# A nanobody against a Pleosporales ACB domain protein

A phenylalanine projects from a helix of the target, an ACB domain-containing protein from Pleosporales, and the starting nanobody gathers its CDRs around the ring. Beside it, CDR3 reaches across a helical surface bearing an asparagine and a pair of leucines.

Target sequence: MPSAKFEEVYKKTREIKTGPSNDDLLNLYAYAKVAQGEDIEKAPKPGMMDFTGKAKRKRWQEVVDANTSQADAEKKYIELGESLIKTHLK

Starting nanobody: QLQLVESGGGLVQAGGSMRLSCAASRNVYKDIVGWHRQAPGKQRELVAKIIEEETAYADSVKGRFTISRDNTKNTVYLQMNSLKVEDTAVYYCAARGLMRSPRYWGQGTQVTVSS

Backbone model:
Amino acid sequence: MPSAKFEEVYKKTREIKTGPSNDDLLNLYAYAKVAQGEDIEKAPKPGMMDFTGKAKRKRWQEVVDANTSQADAEKKYIELGESLIKTHLK
Amino acid sequence: QLQLVESGGGLVQAGGSMRLSCAASRNVYKDIVGWHRQAPGKQRELVAKIIEEETAYADSVKGRFTISRDNTKNTVYLQMNSLKVEDTAVYYCAARGLMRSPRYWGQGTQVTVSS
């Protein structure tokens, strides 16, 4: 159950058009999936030619394999998201 | 912004080879760079793409075409071997970021394979 703070930061990070690195955006994606309680085993698997989908699933799996709790993923999302908003959103 | 300029197209006999180049205005190693083609009366289709060390190919060109890069020149190549008349098309270089990025296109280069 993500907090109101998470939802606020989540909305704002989606307003960032350009600037953040791929690694930062992959981390945001993966932390959001875990914070929202998404089940990676129920997610559709990306096709062989879907480079973006494969990278997303790989990072999501890494966060899951690290035993990241929903609460910790939420915290990591907010920390990274606020940093990116400060740097890239005007 | 990102500018892409294709070169290397032209006329070639069936069974021949040709190498296309796509020069980028910046480093594109961490971007998805691909070659697409459009034959007259057909939809543009993906031919091959590369990001970092990973490549993927359309079934119609596997074993005949090879995508590669030279990062010191910000250039991506398409080596086309065993060319067939059906490979005749305008070939376009395209690039986009892995995440949250618009796609950029080159102007295209004509490849004509004669029998």
């Amino acid at each position: 159950m993500p907090s109101a703070k998470f939802e606020e930061v989540y909305k704002k990070t989606r307003e960032i058009k350009t600037g953040p690195s791929n690694d930062d955006l992959l981390n945001l994606y993966a932390y959001a999936k875990v914070a929202q309680g998404e089940d990676i085993e129920k997610a559709p698997k990306p096709g062989m030619m879907d480079f973006t989908g494969k990278a997303k699933r790989k990072r999501w799996q890494e966060v899951v394999d690290a035993n990241t709790s929903q609460a910790d993923a939420e915290k990591k999302y907010i920390e990274l998201g606020e940093s990116l908003i400060k740097t890239h959103l005007k | 912004q990102l500018q892409l300029v294709e070169s290397g197209g032209g006329l070639v006999q069936a069974g021949g080879s040709m190498r296309l180049s796509c020069a980028a205005s910046r480093n594109v190693y961490k971007d998805i760079v691909g070659w697409h083609r459009q034959a007259p009366g057909k939809q543009r289709e993906l031919v091959a793409k590369i990001i970092e060390e990973e490549t993927a190919y359309a079934d119609s060109v596997k074993g005949r075409f090879t995508i590669s890069r030279d990062n010191t020149k910000n250039t991506v190549y398409l080596q086309m071997n065993s060319l067939k008349v059906e490979d005749t098309a305008v070939y376009y270089c395209a690039a986009r970021g892995l995440m949250r990025s618009p796609r950029y296109w080159g102007q295209g280069t004509q490849v004509t394979v004669s029998s």

All structures and changes in binding described here are computational predictions, not experimental observations. Numbering runs sequentially along each chain rather than following an antibody scheme. Residues belong to the nanobody unless assigned to the target. Each mutant is built on, and compared with, the best design so far, called the working design.

## 1. I32A

Ile32 in CDR1 rests against target Phe51. With alanine there, the nanobody is far less likely to bind, by the model. No reliable pose emerges, which suggests that a methyl group is too small to support the ring.

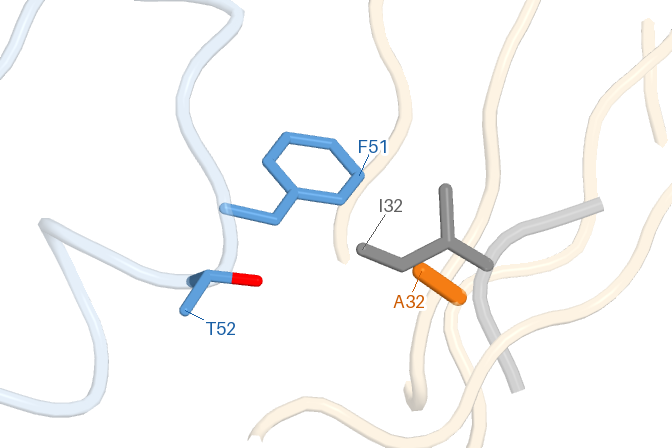
I32A near target Phe51 and Thr52, with the old side chain in gray, the new one in orange and target residues in blue. Throughout, dashed lines are the polar contacts of just the one model drawn; some don't hold up in repeat predictions, and the text doesn't count them.

## 2. E54S

Glu54 in CDR2 touches target Phe51 and forms a salt bridge with target Lys54. Serine is predicted to be harmless, but is not adopted. It keeps the ring contact without the bridge, so the charge pair probably contributes little.

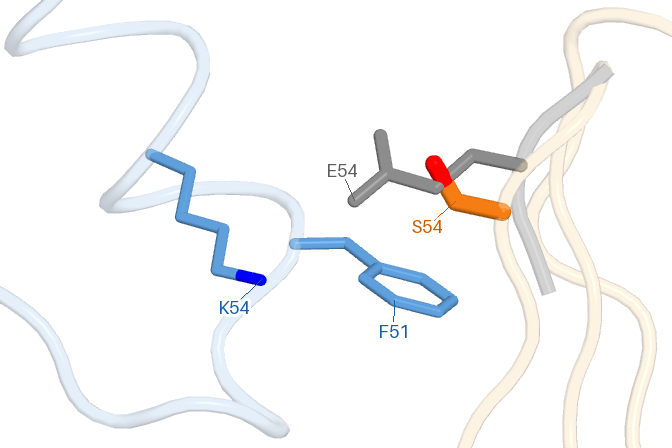
E54S beside target Phe51 and Lys54.

## 3. R100Y

Arg100 in CDR3 hydrogen-bonds to the backbone of target Thr13 and leans on target Leu25. Tyrosine leaves predicted binding about the same, and arginine stays. The phenol meets target Thr18 and Leu25 and bonds to the backbone of target Pro20, apparently an even trade.

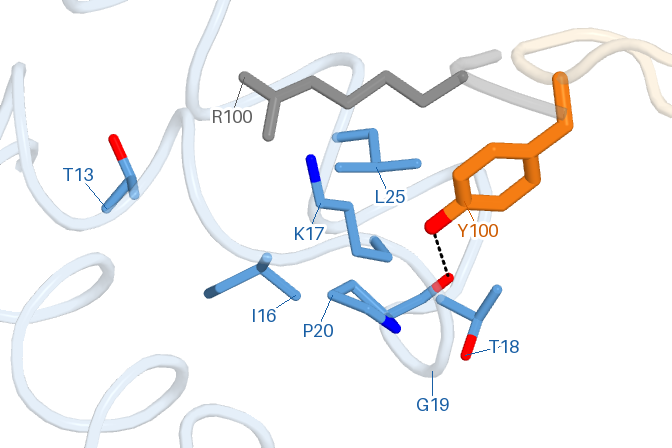
R100Y among target Thr13, Thr18, Pro20 and Leu25.

## 4. K30E, E54G, R100F

Lys30 in CDR1, whose backbone bonds to target Asn22, changes along with the salt-bridging Glu54 and hydrogen-bonding Arg100. The combination is computed to be unfavorable. Glu30 only grazes target Asn22, Gly54 target Phe51, and Phe100 target Lys17 and Leu25. The interface seems to loosen broadly, and no single substitution can be blamed.

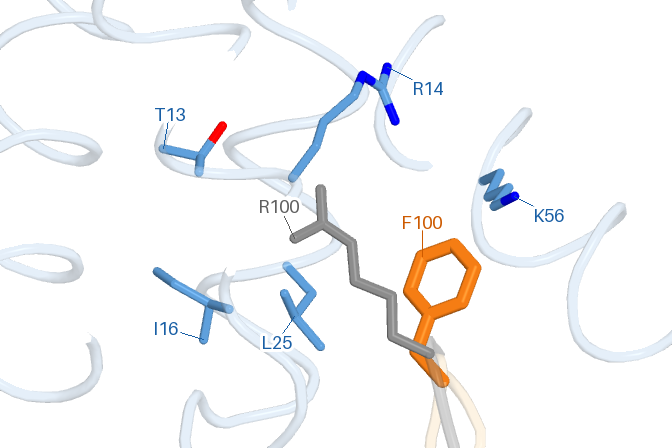
R100F with target Thr13, Ile16, Leu25 and Lys56.

## 5. I51F

The nanobody's Ile51, in CDR2, lies against target Phe51. Phenylalanine here is predicted to be helpful and enters the working design. The rings now meet, and the broader aromatic face plausibly fits better. Elsewhere, Leu98 gains target Leu26, while framework Leu46 loses target Met49.

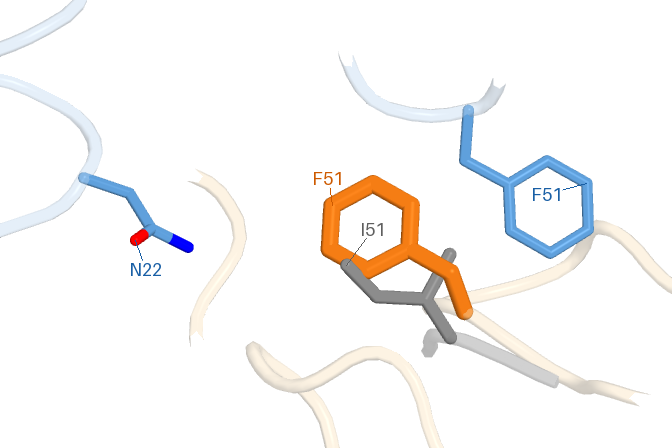
I51F next to target Phe51 and Asn22.

## 6. K30T, F51L, R100F

This mutant replaces Lys30 at target Asn22, the new Phe51 at the target's ring, and Arg100, which now bonds to the backbones of target Thr13 and Ile16 and touches target Leu25. It is predicted to be very harmful. Thr30 and Leu51 keep their partners, but Phe100 merely brushes target Lys17. Lost hydrogen bonds and lost ring pairing may both contribute.

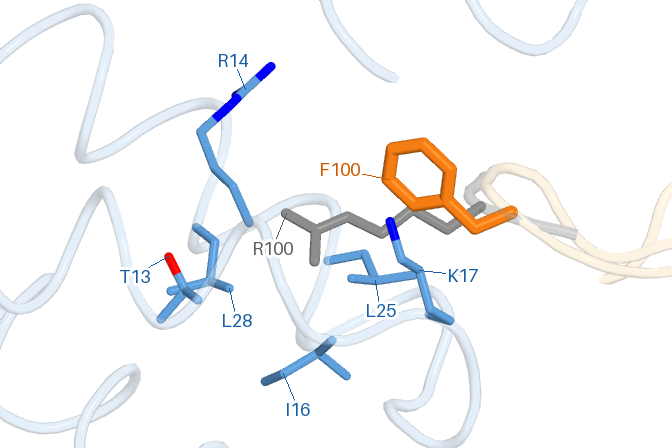
R100F near target Thr13, Ile16, Lys17 and Leu25.

## 7. R100Y

Tyrosine again replaces Arg100 and its bonds to the target backbone, now with Phe51 in the nanobody. This time the substitution is computed to be favorable, and it is carried forward.

Tyr100 engages target Thr18, Pro20 and Leu25 as in mutant 3, so its own contacts do not explain the difference. Changes around it may: Arg96 bonds to target Thr52, Leu46 recovers target Met49, and Leu98 exchanges target Leu26 for target Phe51.

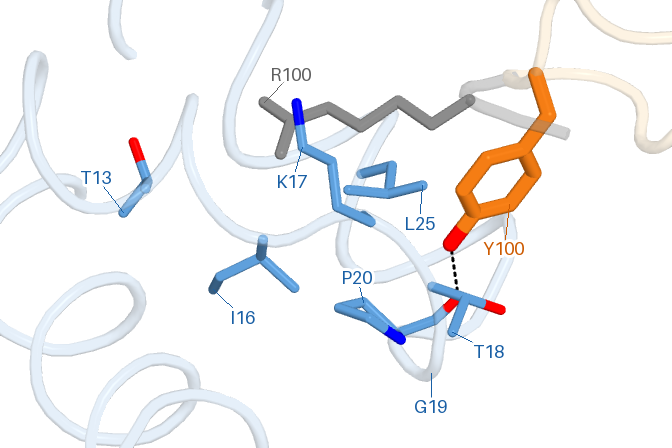
R100Y alongside target Ile16 through Pro20, with target Thr13 and Leu25.

## 8. K30E, E54M, Y100L

The residues replaced are Lys30 at target Asn22, Glu54 at target Phe51 and Lys54, and Tyr100 at the target's Thr18–Pro20 loop. By the model, this mutant is less likely to bind. Glu30 keeps the backbone bond and Met54 the ring contact, but Leu100 finds no lasting partner, and the surrounding gains of mutant 7 reverse. Position 100 is a plausible cause, though it is not isolated.

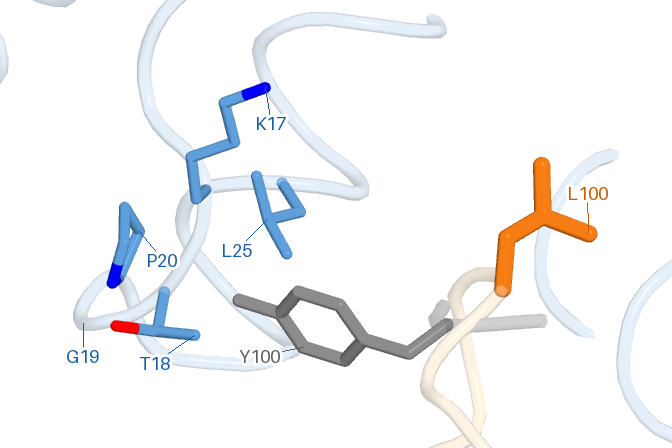
Y100L by target Thr18, Pro20 and Leu25.

## 9. E54S

With Phe51 and Tyr100 in place, Glu54 still pairs with target Lys54. Serine makes no appreciable difference to computed binding, and glutamate remains. Contact with target Phe51 survives, and competition from water may explain why the salt bridge is worth so little.

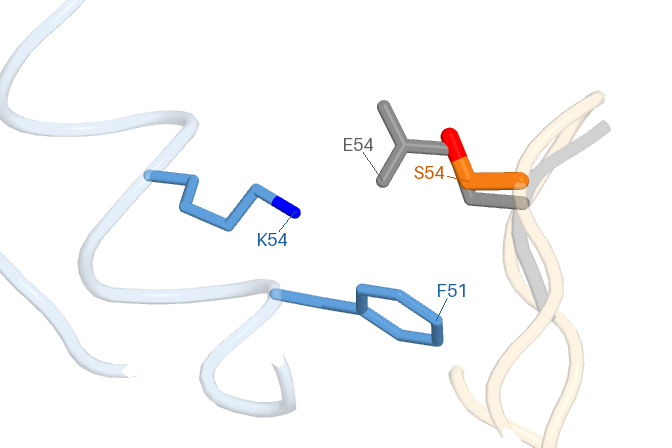
E54S with target Phe51 and Lys54.

## 10. K30Q, P102K, R103L

Lys30 bonds through its backbone to target Asn22, whereas Pro102 and Arg103 in CDR3 have no persistent target contact. Together the substitutions are predicted to be helpful, and all three join the working design.

Gln30 keeps the bond, Lys102 and Leu103 still lack steady partners, and Met99 gains target Asn22. A shift in how CDR3 sits could be responsible, but the credit cannot be divided.

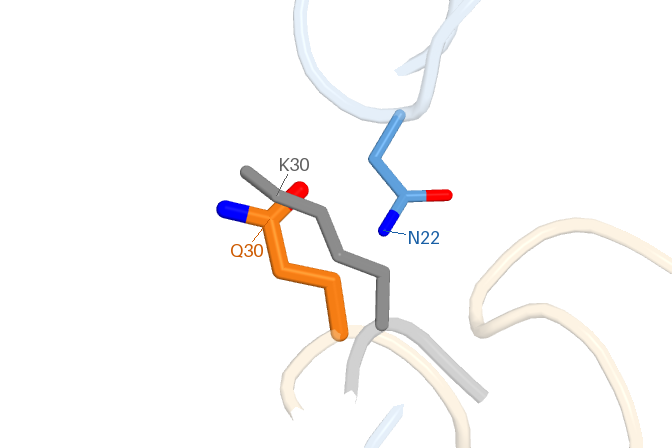
K30Q beside target Asn22.

## 11. Q30E, E54S, Y100R

Gln30 at target Asn22, Glu54 at target Lys54 and Tyr100 at the target loop change together. The mutant is about as likely to bind, by the model, and is not kept. Glu30 holds the backbone bond, Ser54 touches target Phe51, and Arg100 bonds to the backbone of target Lys17, while Met99 loses target Asn22. Position 30 probably tolerates variety because it interacts through its main chain.

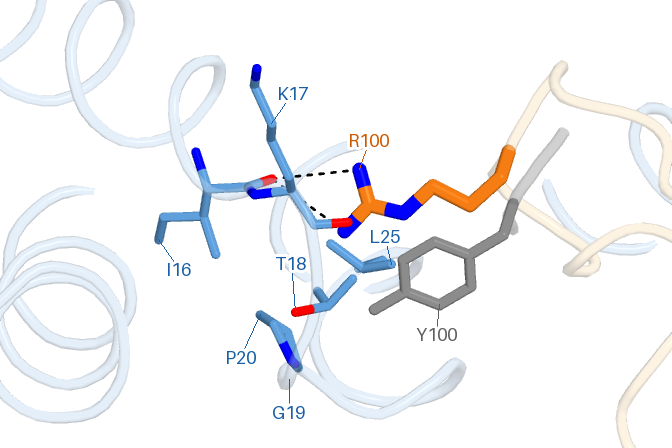
Y100R near target Lys17, Thr18, Pro20 and Leu25.

## 12. M99T

Met99 in CDR3 nestles among target Asn22, Leu25, Leu26 and Lys56. Threonine is computed to be strongly unfavorable. It reaches only target Leu25, although Leu98 picks up target Leu26 and Tyr100 target Lys17. A short, branched, polar side chain presumably cannot fill the space that flexible methionine occupies.

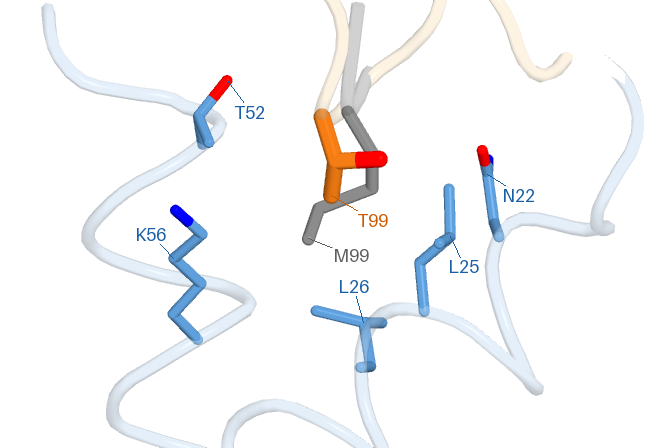
M99T amid target Asn22, Leu25, Leu26 and Lys56.

## 13. I32F

Ile32, against target Phe51, now becomes aromatic. The substitution is predicted to be severely harmful, and the complex has no dependable pose. Since alanine also fares badly, this position seems to need a particular size and shape as well as hydrophobicity.

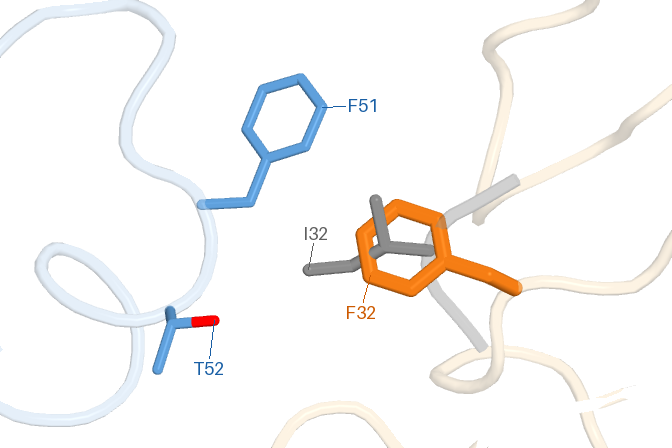
I32F near target Phe51 and Thr52.

## 14. Y100R

Tyr100, which contacts target Thr18, Pro20 and Leu25, reverts to arginine on its own. The reversal is predicted to be harmless, though tyrosine stays. Arg100 bonds to the backbone of target Lys17, and Met99 loses target Asn22. Either side chain can reach the target backbone, and tyrosine's earlier advantage appears to depend on the surrounding sequence.

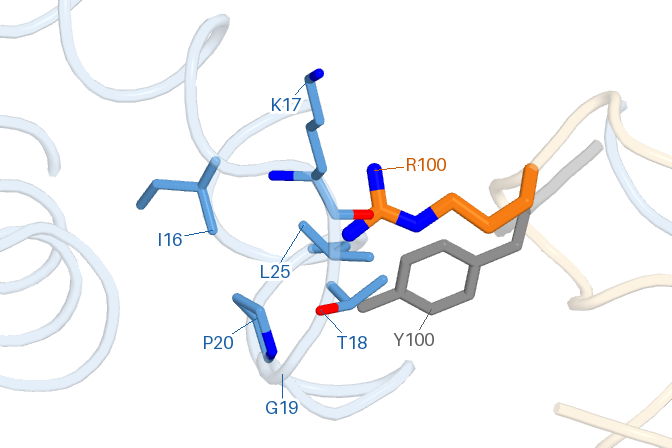
Y100R alongside target Ile16 through Pro20 and target Leu25.

## 15. A56V, Y57M, R96S

In CDR2, Ala56 sits against target Met49 and Phe51, and Tyr57 skims target Met49. In CDR3, Arg96 bonds to target Thr52. Replacing all three is computed to be unfavorable.

Val56 keeps its partners, but Met57 and Ser96 have no steady ones. Leu98 also loses target Ala55, and Met99 target Asn22. The missing hydrogen bond or crowding by valine could be unsettling the interface.

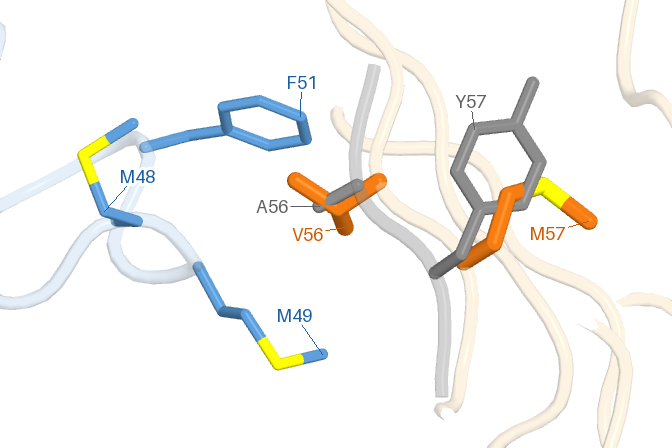
A56V and Y57M by target Met48, Met49 and Phe51.

## 16. T55E

Thr55 in CDR2 makes only glancing contact with target Phe51. Predicted binding is essentially unchanged with glutamate, so threonine is retained. Glu55 is just as peripheral, which probably lets its charge stay in water.

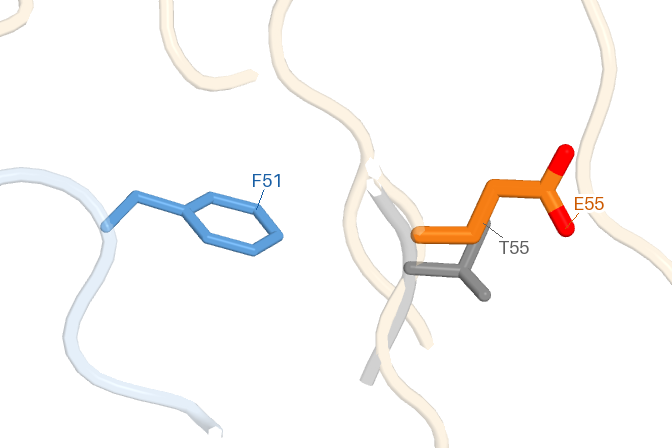
T55E near target Phe51.

## 17. F51K, R96E, M99Y

The nanobody's Phe51 meets the target's ring, Arg96 bonds to target Thr52, and Met99 covers the patch around target Leu25 and Leu26. With all three replaced, binding is far less likely, by the model. There is no trustworthy pose to interpret. A charge beside the ring, a charge reversal and a bulky residue at 99 could each do damage.

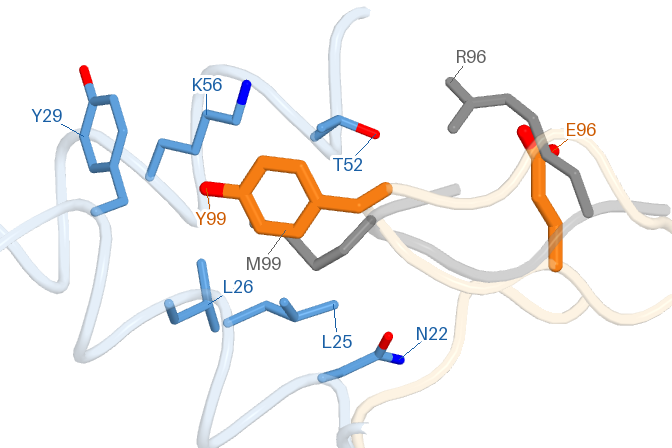
M99Y and R96E with target Asn22, Leu25, Leu26, Tyr29, Thr52 and Lys56.

## 18. I50V

Ile50 in CDR2 scarcely reaches target Phe51. Trimming it to valine is computed to be neutral, and the working design stands. Valine's contact is equally faint, so the lost methyl group likely does little at the interface.

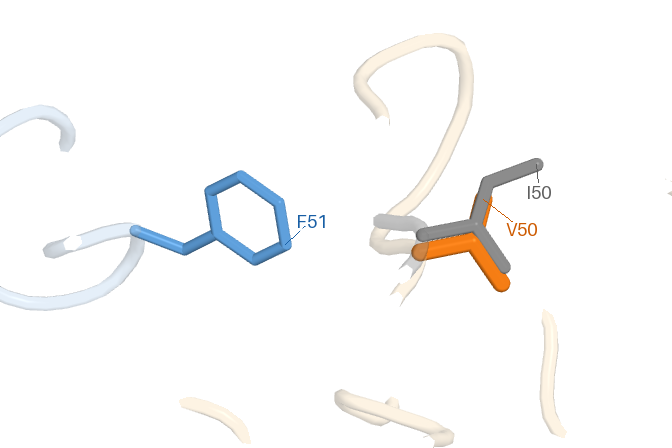
I50V near target Phe51.

## 19. E54S

Serine once more replaces Glu54, the neighbor of target Phe51 and Lys54. The substitution is predicted to be harmless and is not adopted. Ser54 still touches the ring, again suggesting that the salt bridge is dispensable.

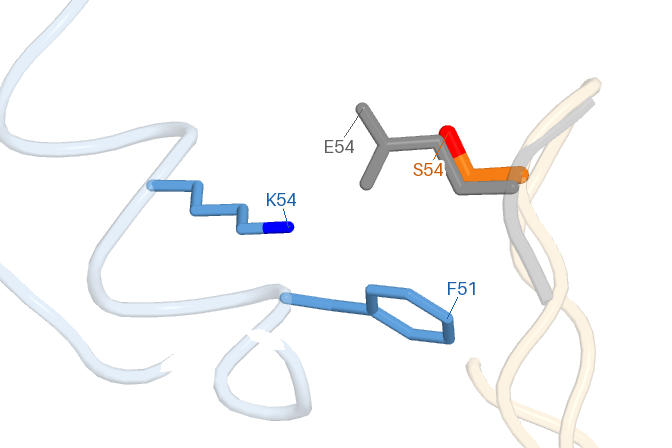
E54S next to target Phe51 and Lys54.

## The final design

The best design overall is mutant 10, which carries K30Q, I51F, R100Y, P102K and R103L. By the model, it is far more likely to bind than the starting nanobody, and its interface is predicted with confidence.

Final nanobody: QLQLVESGGGLVQAGGSMRLSCAASRNVYQDIVGWHRQAPGKQRELVAKIFEEETAYADSVKGRFTISRDNTKNTVYLQMNSLKVEDTAVYYCAARGLMYSKLYWGQGTQVTVSS

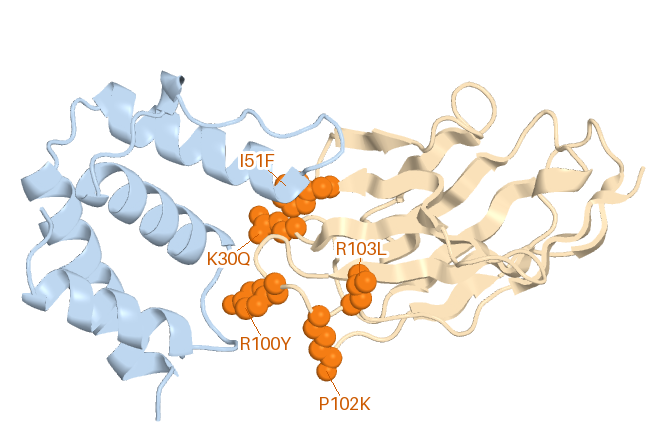
The final complex, with the target in pale blue, the nanobody in pale orange and side chains that differ from the start as orange spheres.

## What this target wants

The predictions favor a close-fitting hydrophobic enclosure for target Phe51, with isoleucine at 32 and phenylalanine at 51. Lys49, Ala56 and Leu98 complete it, although none is varied alone. Lys49 also bonds to the backbone of target Met49, while Arg96 and the Leu98 backbone bond to target Thr52.

Over target Leu25 and Leu26, the predictions favor a long, flexible, nonpolar side chain at 99, as methionine provides. Position 100 does best with tyrosine or arginine, both able to hydrogen-bond to the target backbone. Phenylalanine and leucine there appear only in unfavorable combinations.

Positions 30, 50, 54 and 55 tolerate some change, and the salt bridge to target Lys54 looks optional. The clearest things to avoid, for predicted binding, are making Ile32 much smaller or larger and replacing Met99 with a short polar residue.